Q: What is the starting design, and how does it sit on the target?

A: It is a nanobody against sorting nexin-3 (SNX24) from Vairimorpha, possibly just one domain of that protein. All structures and effects on binding are model predictions, and nothing has been measured. Residues are numbered sequentially along each chain.

Target: MHLLKEEIIEGYISGSKCVSNSYTVYEIIIVTNIPNMKNHQVIYKRYSEFRDLHEQVKKEIKELPTFPKKKFWKLKEEIIKERILRFNFYIKYLCMLITKKEINEECKERILKFIRK

Starting nanobody: QVQLQESGGGLVQAGGSLRLSCAASGSIFNIGPMGWYRQAPGKEREFVAGIAPSGLPFYADSVKGRFTISRDNAKNTVYLQMNSLKPEDTAVYYCAVQGDLVYNPATGSFRYYDYWGQGTQVTVSS

Computed backbone of the complex, before any changes:
């Protein structure tokens, strides 16, 4: 008997780094069995890269988690902590949509391009 | 506070098998991946196998096809079945799980710090 393998992708935030005292990148762990992708990888994305992804997918996905806004009044560490929590929900949600096949192929490829890039 | 208890290590001949267990206390079992690492004398600690909250396993290339990671969510326990053991698998094996989000003011960074077990020795004789 030949069983069809279900394609799964998961993503979650493991932390942040400050790059050259200039900006923060968020460390993302990706685990997947999608063909031609590494089974396990660590990628780094900054706020603006998440924002660009959001702009690319918000027209095609009816319900998205709240995207964190820029804030001028909070301490930098409070902003970063909030972003870790919200980006964690965001990437988990998008990966869930891919796994459950609840988005079209064009949107899926935009998300996978973000992960691969 | 989270504690990890490894068990199942020992002495085995090349080609043999061992099953390691890692029991975790507390509520963080499903936050992120759990995994196994190993450290041979004079070498850096290296990744062996991990398991995502979904149950999706992932492996270092050196153990793929020989080792199988699994977990029992009801018991908060992760298992590592090690088959076809080789002398180069000799090491102390550590279980790890993602812990709390901690701010490091020296680096300006947040990181989930891993909790680590005490380790269990695996020795594979030729």
């Amino acid at each position: 008997m030949h069983l069809l393998k279900e394609e799964i992708i998961e993503g979650y935030i493991s932390g942040s780094k400050c790059v050259s005292n200039s900006y923060t990148v968020y460390e993302i762990i990706i685990v997947t069995n999608i063909p031609n992708m590494k089974n396990h990888q660590v990628i780094y994305k900054r706020y603006s890269e998440f924002r660009d992804l959001h702009e690319q997918v918000k027209k095609e996905i009816k319900e998205l988690p709240t995207f964190p806004k820029k804030k001028f009044w909070k301490l930098k560490e409070e902003i970063i902590k909030e972003r870790i929590l919200r980006f964690n929900f965001y990437i988990k949600y998008l990966c869930m949509l891919i796994t459950k096949k609840e988005i079209n192929e064009e949107c899926k490829e935009r998300i996978l391009k973000f992960i691969r890039k | 506070q989270v504690q990890l208890q490894e068990s199942g290590g020992g002495l085995v001949q090349a080609g043999g098998s061992l099953r390691l267990s890692c029991a975790a206390s507390g509520s963080i079992f499903n936050i992120g991946p759990m995994g196994w690492y190993r450290q041979a004398p004079g070498k850096e600690r290296e990744f062996v196998a991990g398991i995502a909250p979904s149950g999706l396993p992932f492996y270092a290339d050196s153990v793929k096809g020989r080792f199988t990671i699994s977990r029992d969510n009801a018991k908060n326990t992760v298992y590592l079945q090690m088959n076809s053991l080789k002398p180069e698998d000799t090491a102390v094996y550590y279980c790890a799980v993602q812990g709390d989000l901690v701010y490091n003011p020296a680096t300006g960074s947040f990181r989930y710090y891993d909790y680590w077990g005490q380790g269990t020795q695996v020795t594979v004789s030729s």

In the binder's CDR1, P33 rests on target Y12. In CDR2, S54 hydrogen-bonds to target E10, while A52, L56 and F58 gather around target V31. CDR3 pairs its backbone with target strand residues S14 and S16, and lays L101, Y103 and F110 against a helix. Each round alters the parent, meaning the best design so far.

Q: Round one is Q98E in CDR3, where the glutamine only grazes target I13 and S14. Does it hurt binding?

A: Yes, it is predicted to hurt, so the parent stays. The variant has no reliable pose. Glutamate adds a charge and loses the amide's hydrogen-bond donor, which may be costly in a partly covered spot.

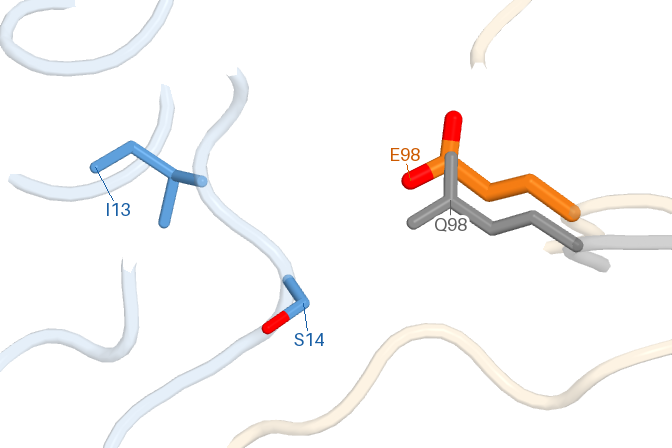
Binder change Q98E beside target I13 and S14, with the old side chain gray, the new one orange and target residues blue. Only one of the repeated predictions is pictured each time, with dashes for its possible hydrogen bonds; the text follows the consensus of the predictions, so the two can differ.

Q: Next is F110W+R111G in CDR3. F110 bonds through its backbone to target S16 and packs against E77, I80, K81 and I84, while R111 forms a salt bridge with target E27. Would you keep the variant or drop it?

A: Drop it; predicted binding suffers. W110 retains those contacts and adds a hydrogen bond to the backbone of target E77, but G111 loses the salt bridge and only skims target S14 and G15. The lost charge pair, a floppier loop or the bulkier ring could each be responsible.

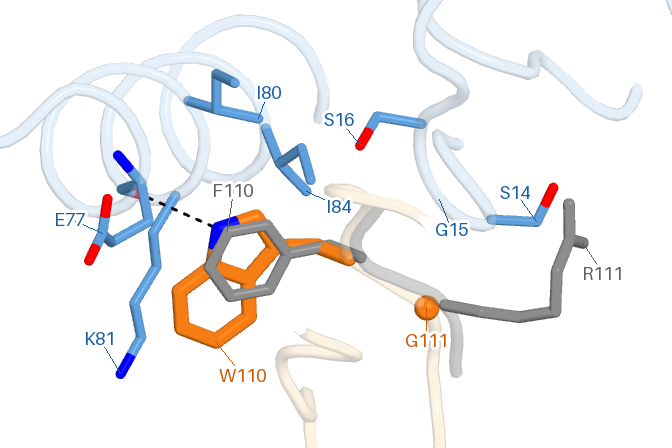
Binder changes F110W+R111G with target S14, G15, S16, E77, I80, K81 and I84.

Q: Binder G32, in CDR1, has no lasting contact with the target. Predict the consequence of G32P for engagement.

A: Probably no change, and the parent stands. The proline makes no steady contact either. Elsewhere, binder P53 settles against target E10 and Y12, and binder S109 bonds to the backbone of target C18, without a net predicted benefit.

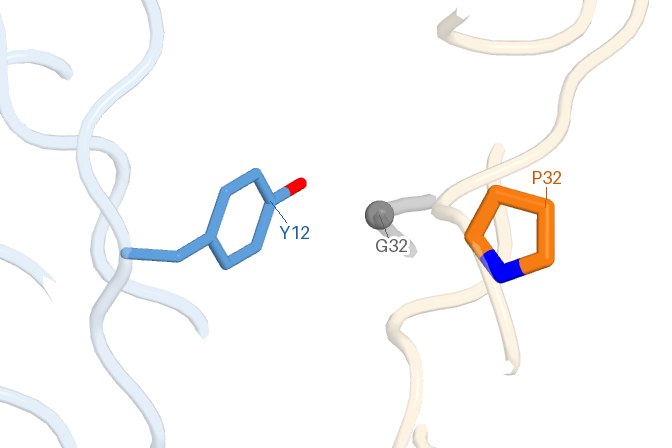
Binder change G32P near target Y12.

Q: Binder P33 lies on target Y12, and binder A52 on target V31. How does P33I+A52L fare against the parent?

A: About equally in the prediction, so neither change is taken up. I33 still rests on Y12, while L52 reaches target E10 and Y12 as well as V31. Binder Y59 gains a backbone hydrogen bond to target N39, but binder S54 loses its backbone bond to E10, and binder L56 shifts from target T32 and N33 toward E10. Gains and losses may cancel.

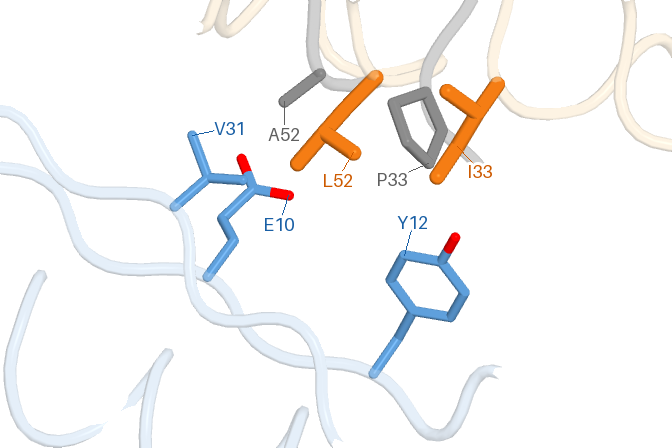
Binder changes P33I+A52L with target E10, Y12 and V31.

Q: Binder S54 sits against target E10, hydrogen-bonding through both backbone and side chain. True or false: S54H strengthens binding.

A: False; predicted binding gets far weaker, and the change is discarded. No dependable pose emerges. A small hydroxyl suits a close approach to a carboxylate, and a histidine ring plausibly cannot fit the same geometry.

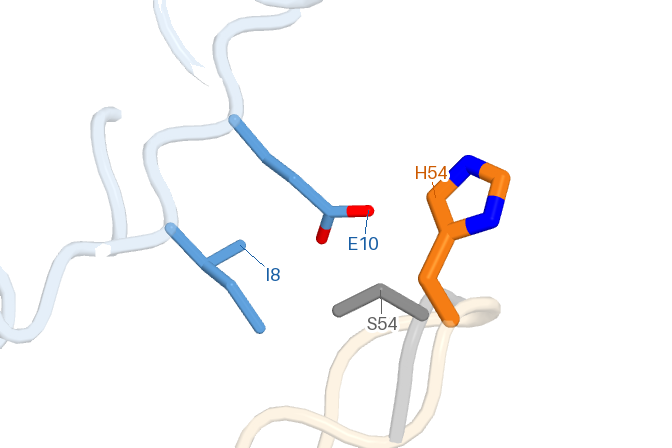
Binder change S54H, laid onto the parent's pose, with target I8 and E10.

Q: G108, in CDR3, lightly brushes target C18 and I80. True or false: relative to the parent, G108N would favor binding.

A: True, by the prediction, and this variant becomes the parent. N108 hydrogen-bonds to the backbone of L75, in a target loop. Glycine has no side chain to offer there, so the amide probably adds an anchor without bringing a charge.

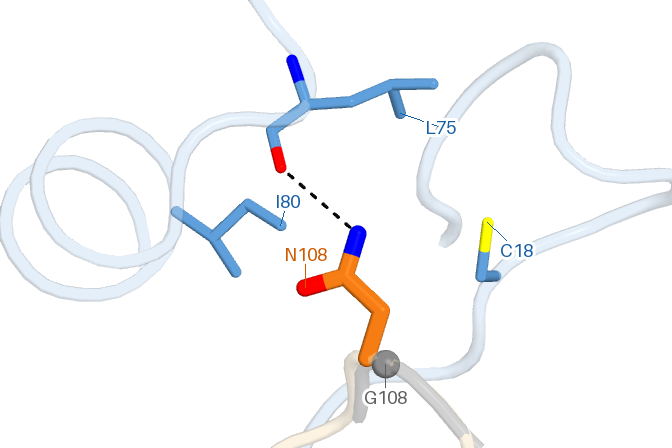
Binder change G108N with target C18, L75 and I80.

Q: Binder F110 still links target S16 with the helix residues E77, I80, K81 and I84. Does F110Y hurt binding?

A: No, predicted binding is essentially unchanged, and phenylalanine stays. Tyrosine preserves the backbone bonds and packing, and adds a hydrogen bond to target E77. That bond may merely replace ones both groups would make with water.

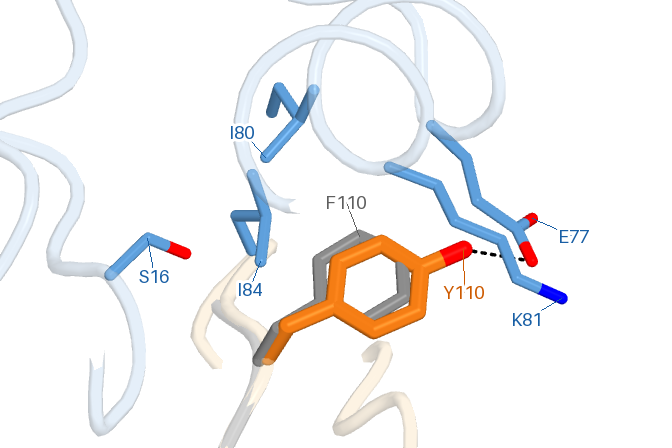
Binder change F110Y with target S16, E77, I80, K81 and I84.

Q: In CDR2, F58 leans on target V31 and H40. Would you keep F58Y or drop it?

A: Either way; predicted binding doesn't shift, so the parent is retained. Y58 touches the same residues, suggesting that the ring does the work and the hydroxyl is simply tolerated.

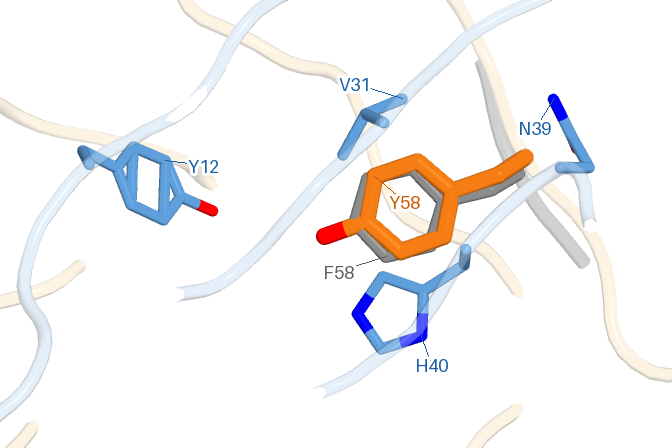
Binder change F58Y with target Y12, V31, N39 and H40.

Q: P105, in CDR3, makes no persistent target contact. What does P105R mean for engagement?

A: Probably no change, and it is not carried forward. The arginine only just reaches target E77 and forms no salt bridge. A nearby opposite charge apparently offers little here.

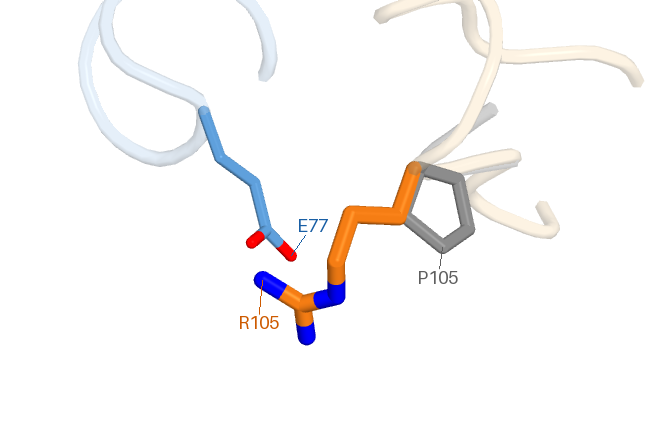
Binder change P105R near target E77.

Q: Now comes A52L alone. In this parent, the alanine makes only faint contact with target E10 and V31. How does the variant compare?

A: It is predicted to fare better and becomes the parent. L52 packs against target E10, Y12 and V31, probably filling space that alanine left open on the strands. Binder L56 gains packing on target I8 and E10, and binder Y59 bonds through its backbone to target N39. Some contacts go, including the backbone pairing of binder Y112 with target S14. P33I may have masked the benefit earlier, though that parent also lacked N108.

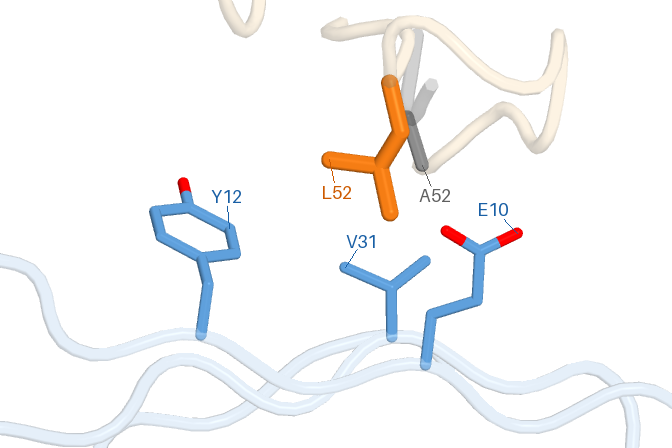
Binder change A52L with target E10, Y12 and V31.

Q: P57, in CDR2, is only loosely in touch with target V31 and N39. True or false: P57N strengthens binding.

A: False; binding is predicted to weaken, so proline remains. N57 makes a backbone hydrogen bond to target N39, but binder Y59 loses its own, and binder L56 returns to target T32. Proline restricts the backbone and may hold CDR2 in a more useful shape.

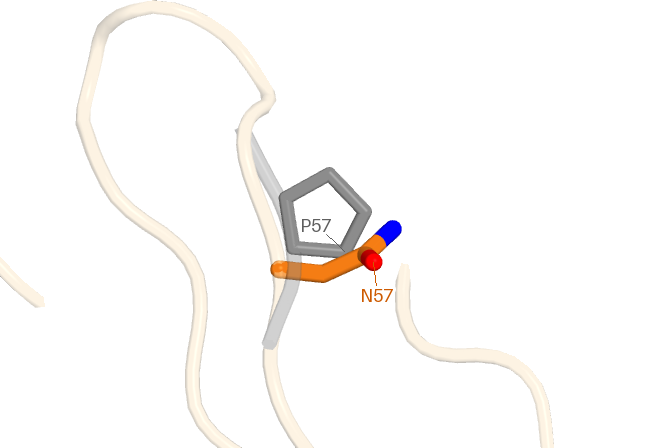
Binder change P57N, with no target residue close enough to be drawn.

Q: Binder P57 skims target V31 and N39, and binder S109 skims target S16 and K17. True or false: P57F+S109Y would favor binding over the parent.

A: False; it is predicted to disfavor binding heavily, and both changes are dropped. The variant has no trustworthy pose to inspect. Losing the proline could reshape CDR2, or either ring could crowd the interface, but the pair doesn't reveal which.

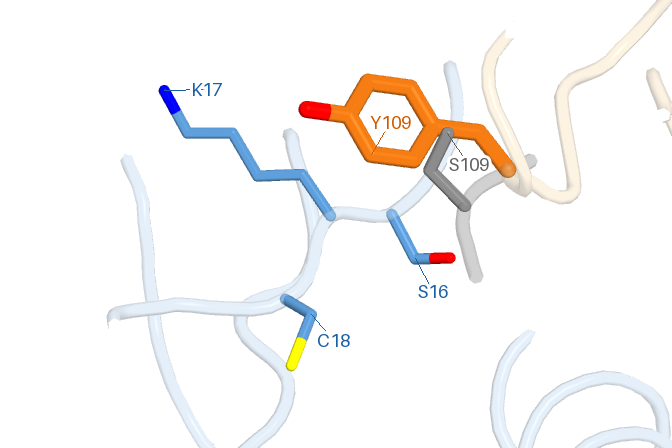
Binder change S109Y with target S16, K17 and C18.

Q: P105R comes up again, now with L52 in place. The proline still has no steady hold on the target. Does the change hurt?

A: No, predicted binding is essentially the same, and the parent is unchanged. R105 finds no stable partner, while binder R111 comes close to the similarly charged target K17. Position 105 seems peripheral to the interface.

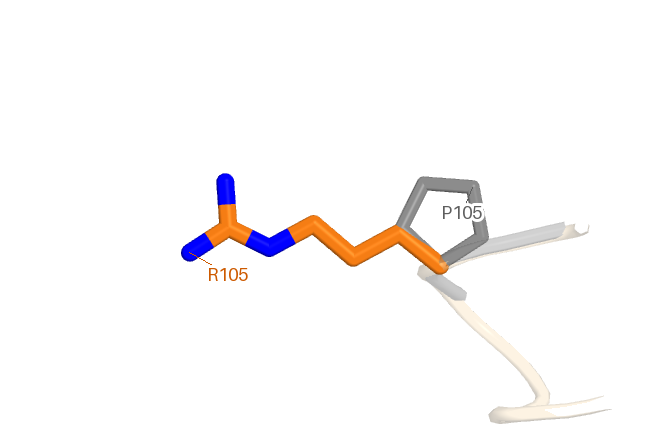
Binder change P105R, with no target residue near enough to be shown.

Q: Y103, in CDR3, packs against target E77. Would you keep Y103R or drop it?

A: Drop it; binding is expected to suffer. R103 still packs on E77 and even forms a salt bridge with it, so the contacts don't explain the loss. Perhaps the flat ring supports the loop better than a flexible, charged chain.

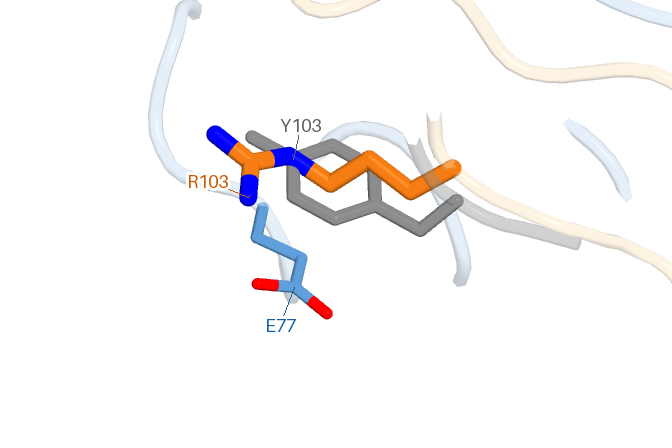
Binder change Y103R with target E77.

Q: Binder F58 rests on target V31 and H40, and binder L101 on target I84. Predict the consequence of F58Y+L101F.

A: Probably stronger engagement, and both changes enter the parent. Y58 extends its packing to target N39, F101 spans target G15 and I84, and binder Q98 gains a hydrogen bond to target Y12. The phenyl ring may fill the space between strand and helix, where glycine leaves room. F58Y alone was neutral, but in an earlier parent, and L101F is never tried alone, so neither can take the credit.

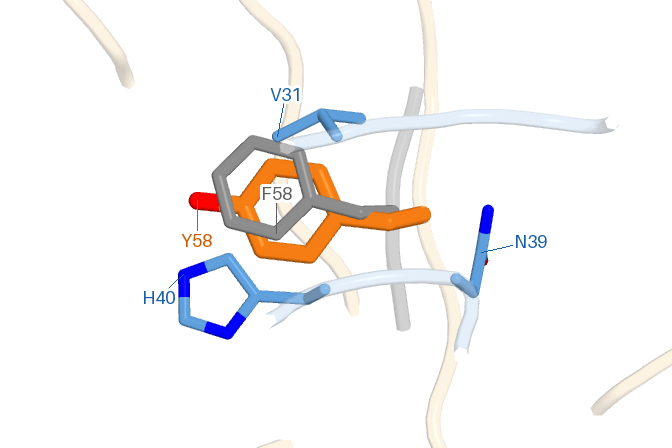
Binder change F58Y with target V31, N39 and H40.

Q: Binder P57 again has just a light touch on target V31 and N39. How does P57H fare against the parent?

A: Far worse in the prediction, so it is set aside. H57 bonds through its backbone to target N39, while binder Y58 and Y59 lose their contacts with that residue and binder L56 picks up target T32 and N33. This echoes P57N and again suggests that proline positions its neighbors.

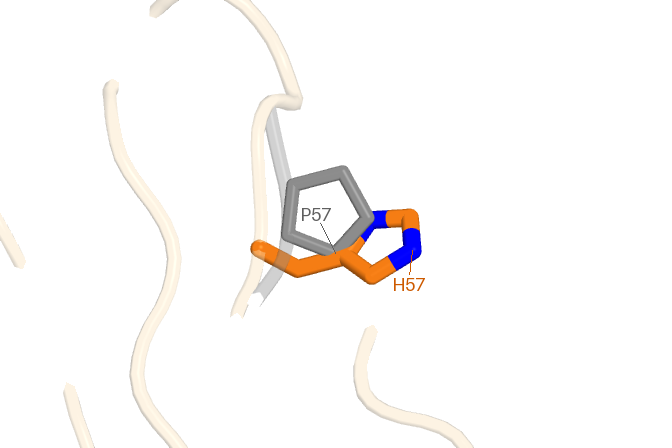
Binder change P57H, with no target residue within drawing range.

Q: Which design is best overall?

A: The one carrying A52L+F58Y+L101F+G108N. It is predicted to bind far better than the start, with a confidently modelled interface.

Final nanobody: QVQLQESGGGLVQAGGSLRLSCAASGSIFNIGPMGWYRQAPGKEREFVAGILPSGLPYYADSVKGRFTISRDNAKNTVYLQMNSLKPEDTAVYYCAVQGDFVYNPATNSFRYYDYWGQGTQVTVSS

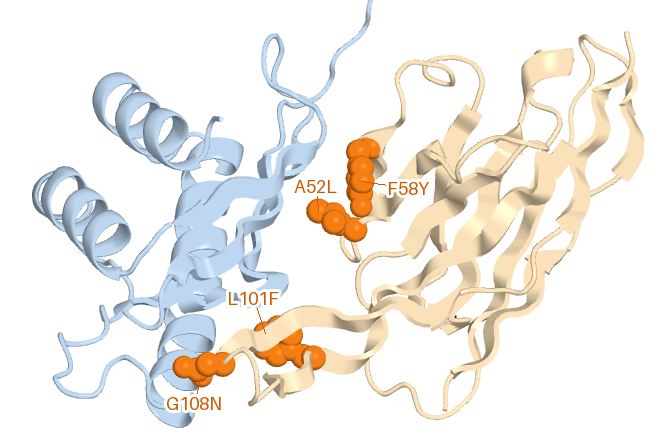
The whole final complex, with the target pale blue, the binder pale orange and side chains that differ from the start as orange spheres.

Q: What does this target want from a binder?

A: The predictions favor hydrophobic packing across its strands and helix, supported by uncharged hydrogen-bonding groups. On the strands, that means binder P33 on target Y12, leucines at 52 and 56 around target E10 and V31, and an aromatic ring at 58 against V31 and H40. Small, polar S54 bonds to target E10, and the backbone of Y59 to target N39, probably helped by P57.

In CDR3, they favor phenylalanine or tyrosine at 110, with its backbone paired to target S16 and its ring on E77, I80, K81 and I84. Binder F101 covers target G15 and I84, Y103 lies on E77, and Y112 on S14. The amides of Q98 and N108 bond to target Y12 and the L75 backbone, respectively.

They argue against glutamate at 98, histidine at 54, arginine at 103, replacing P57, and the F110W+R111G pair. Extra hydrogen bonds or charge aimed at target E77 bring no predicted gain in any variant tried.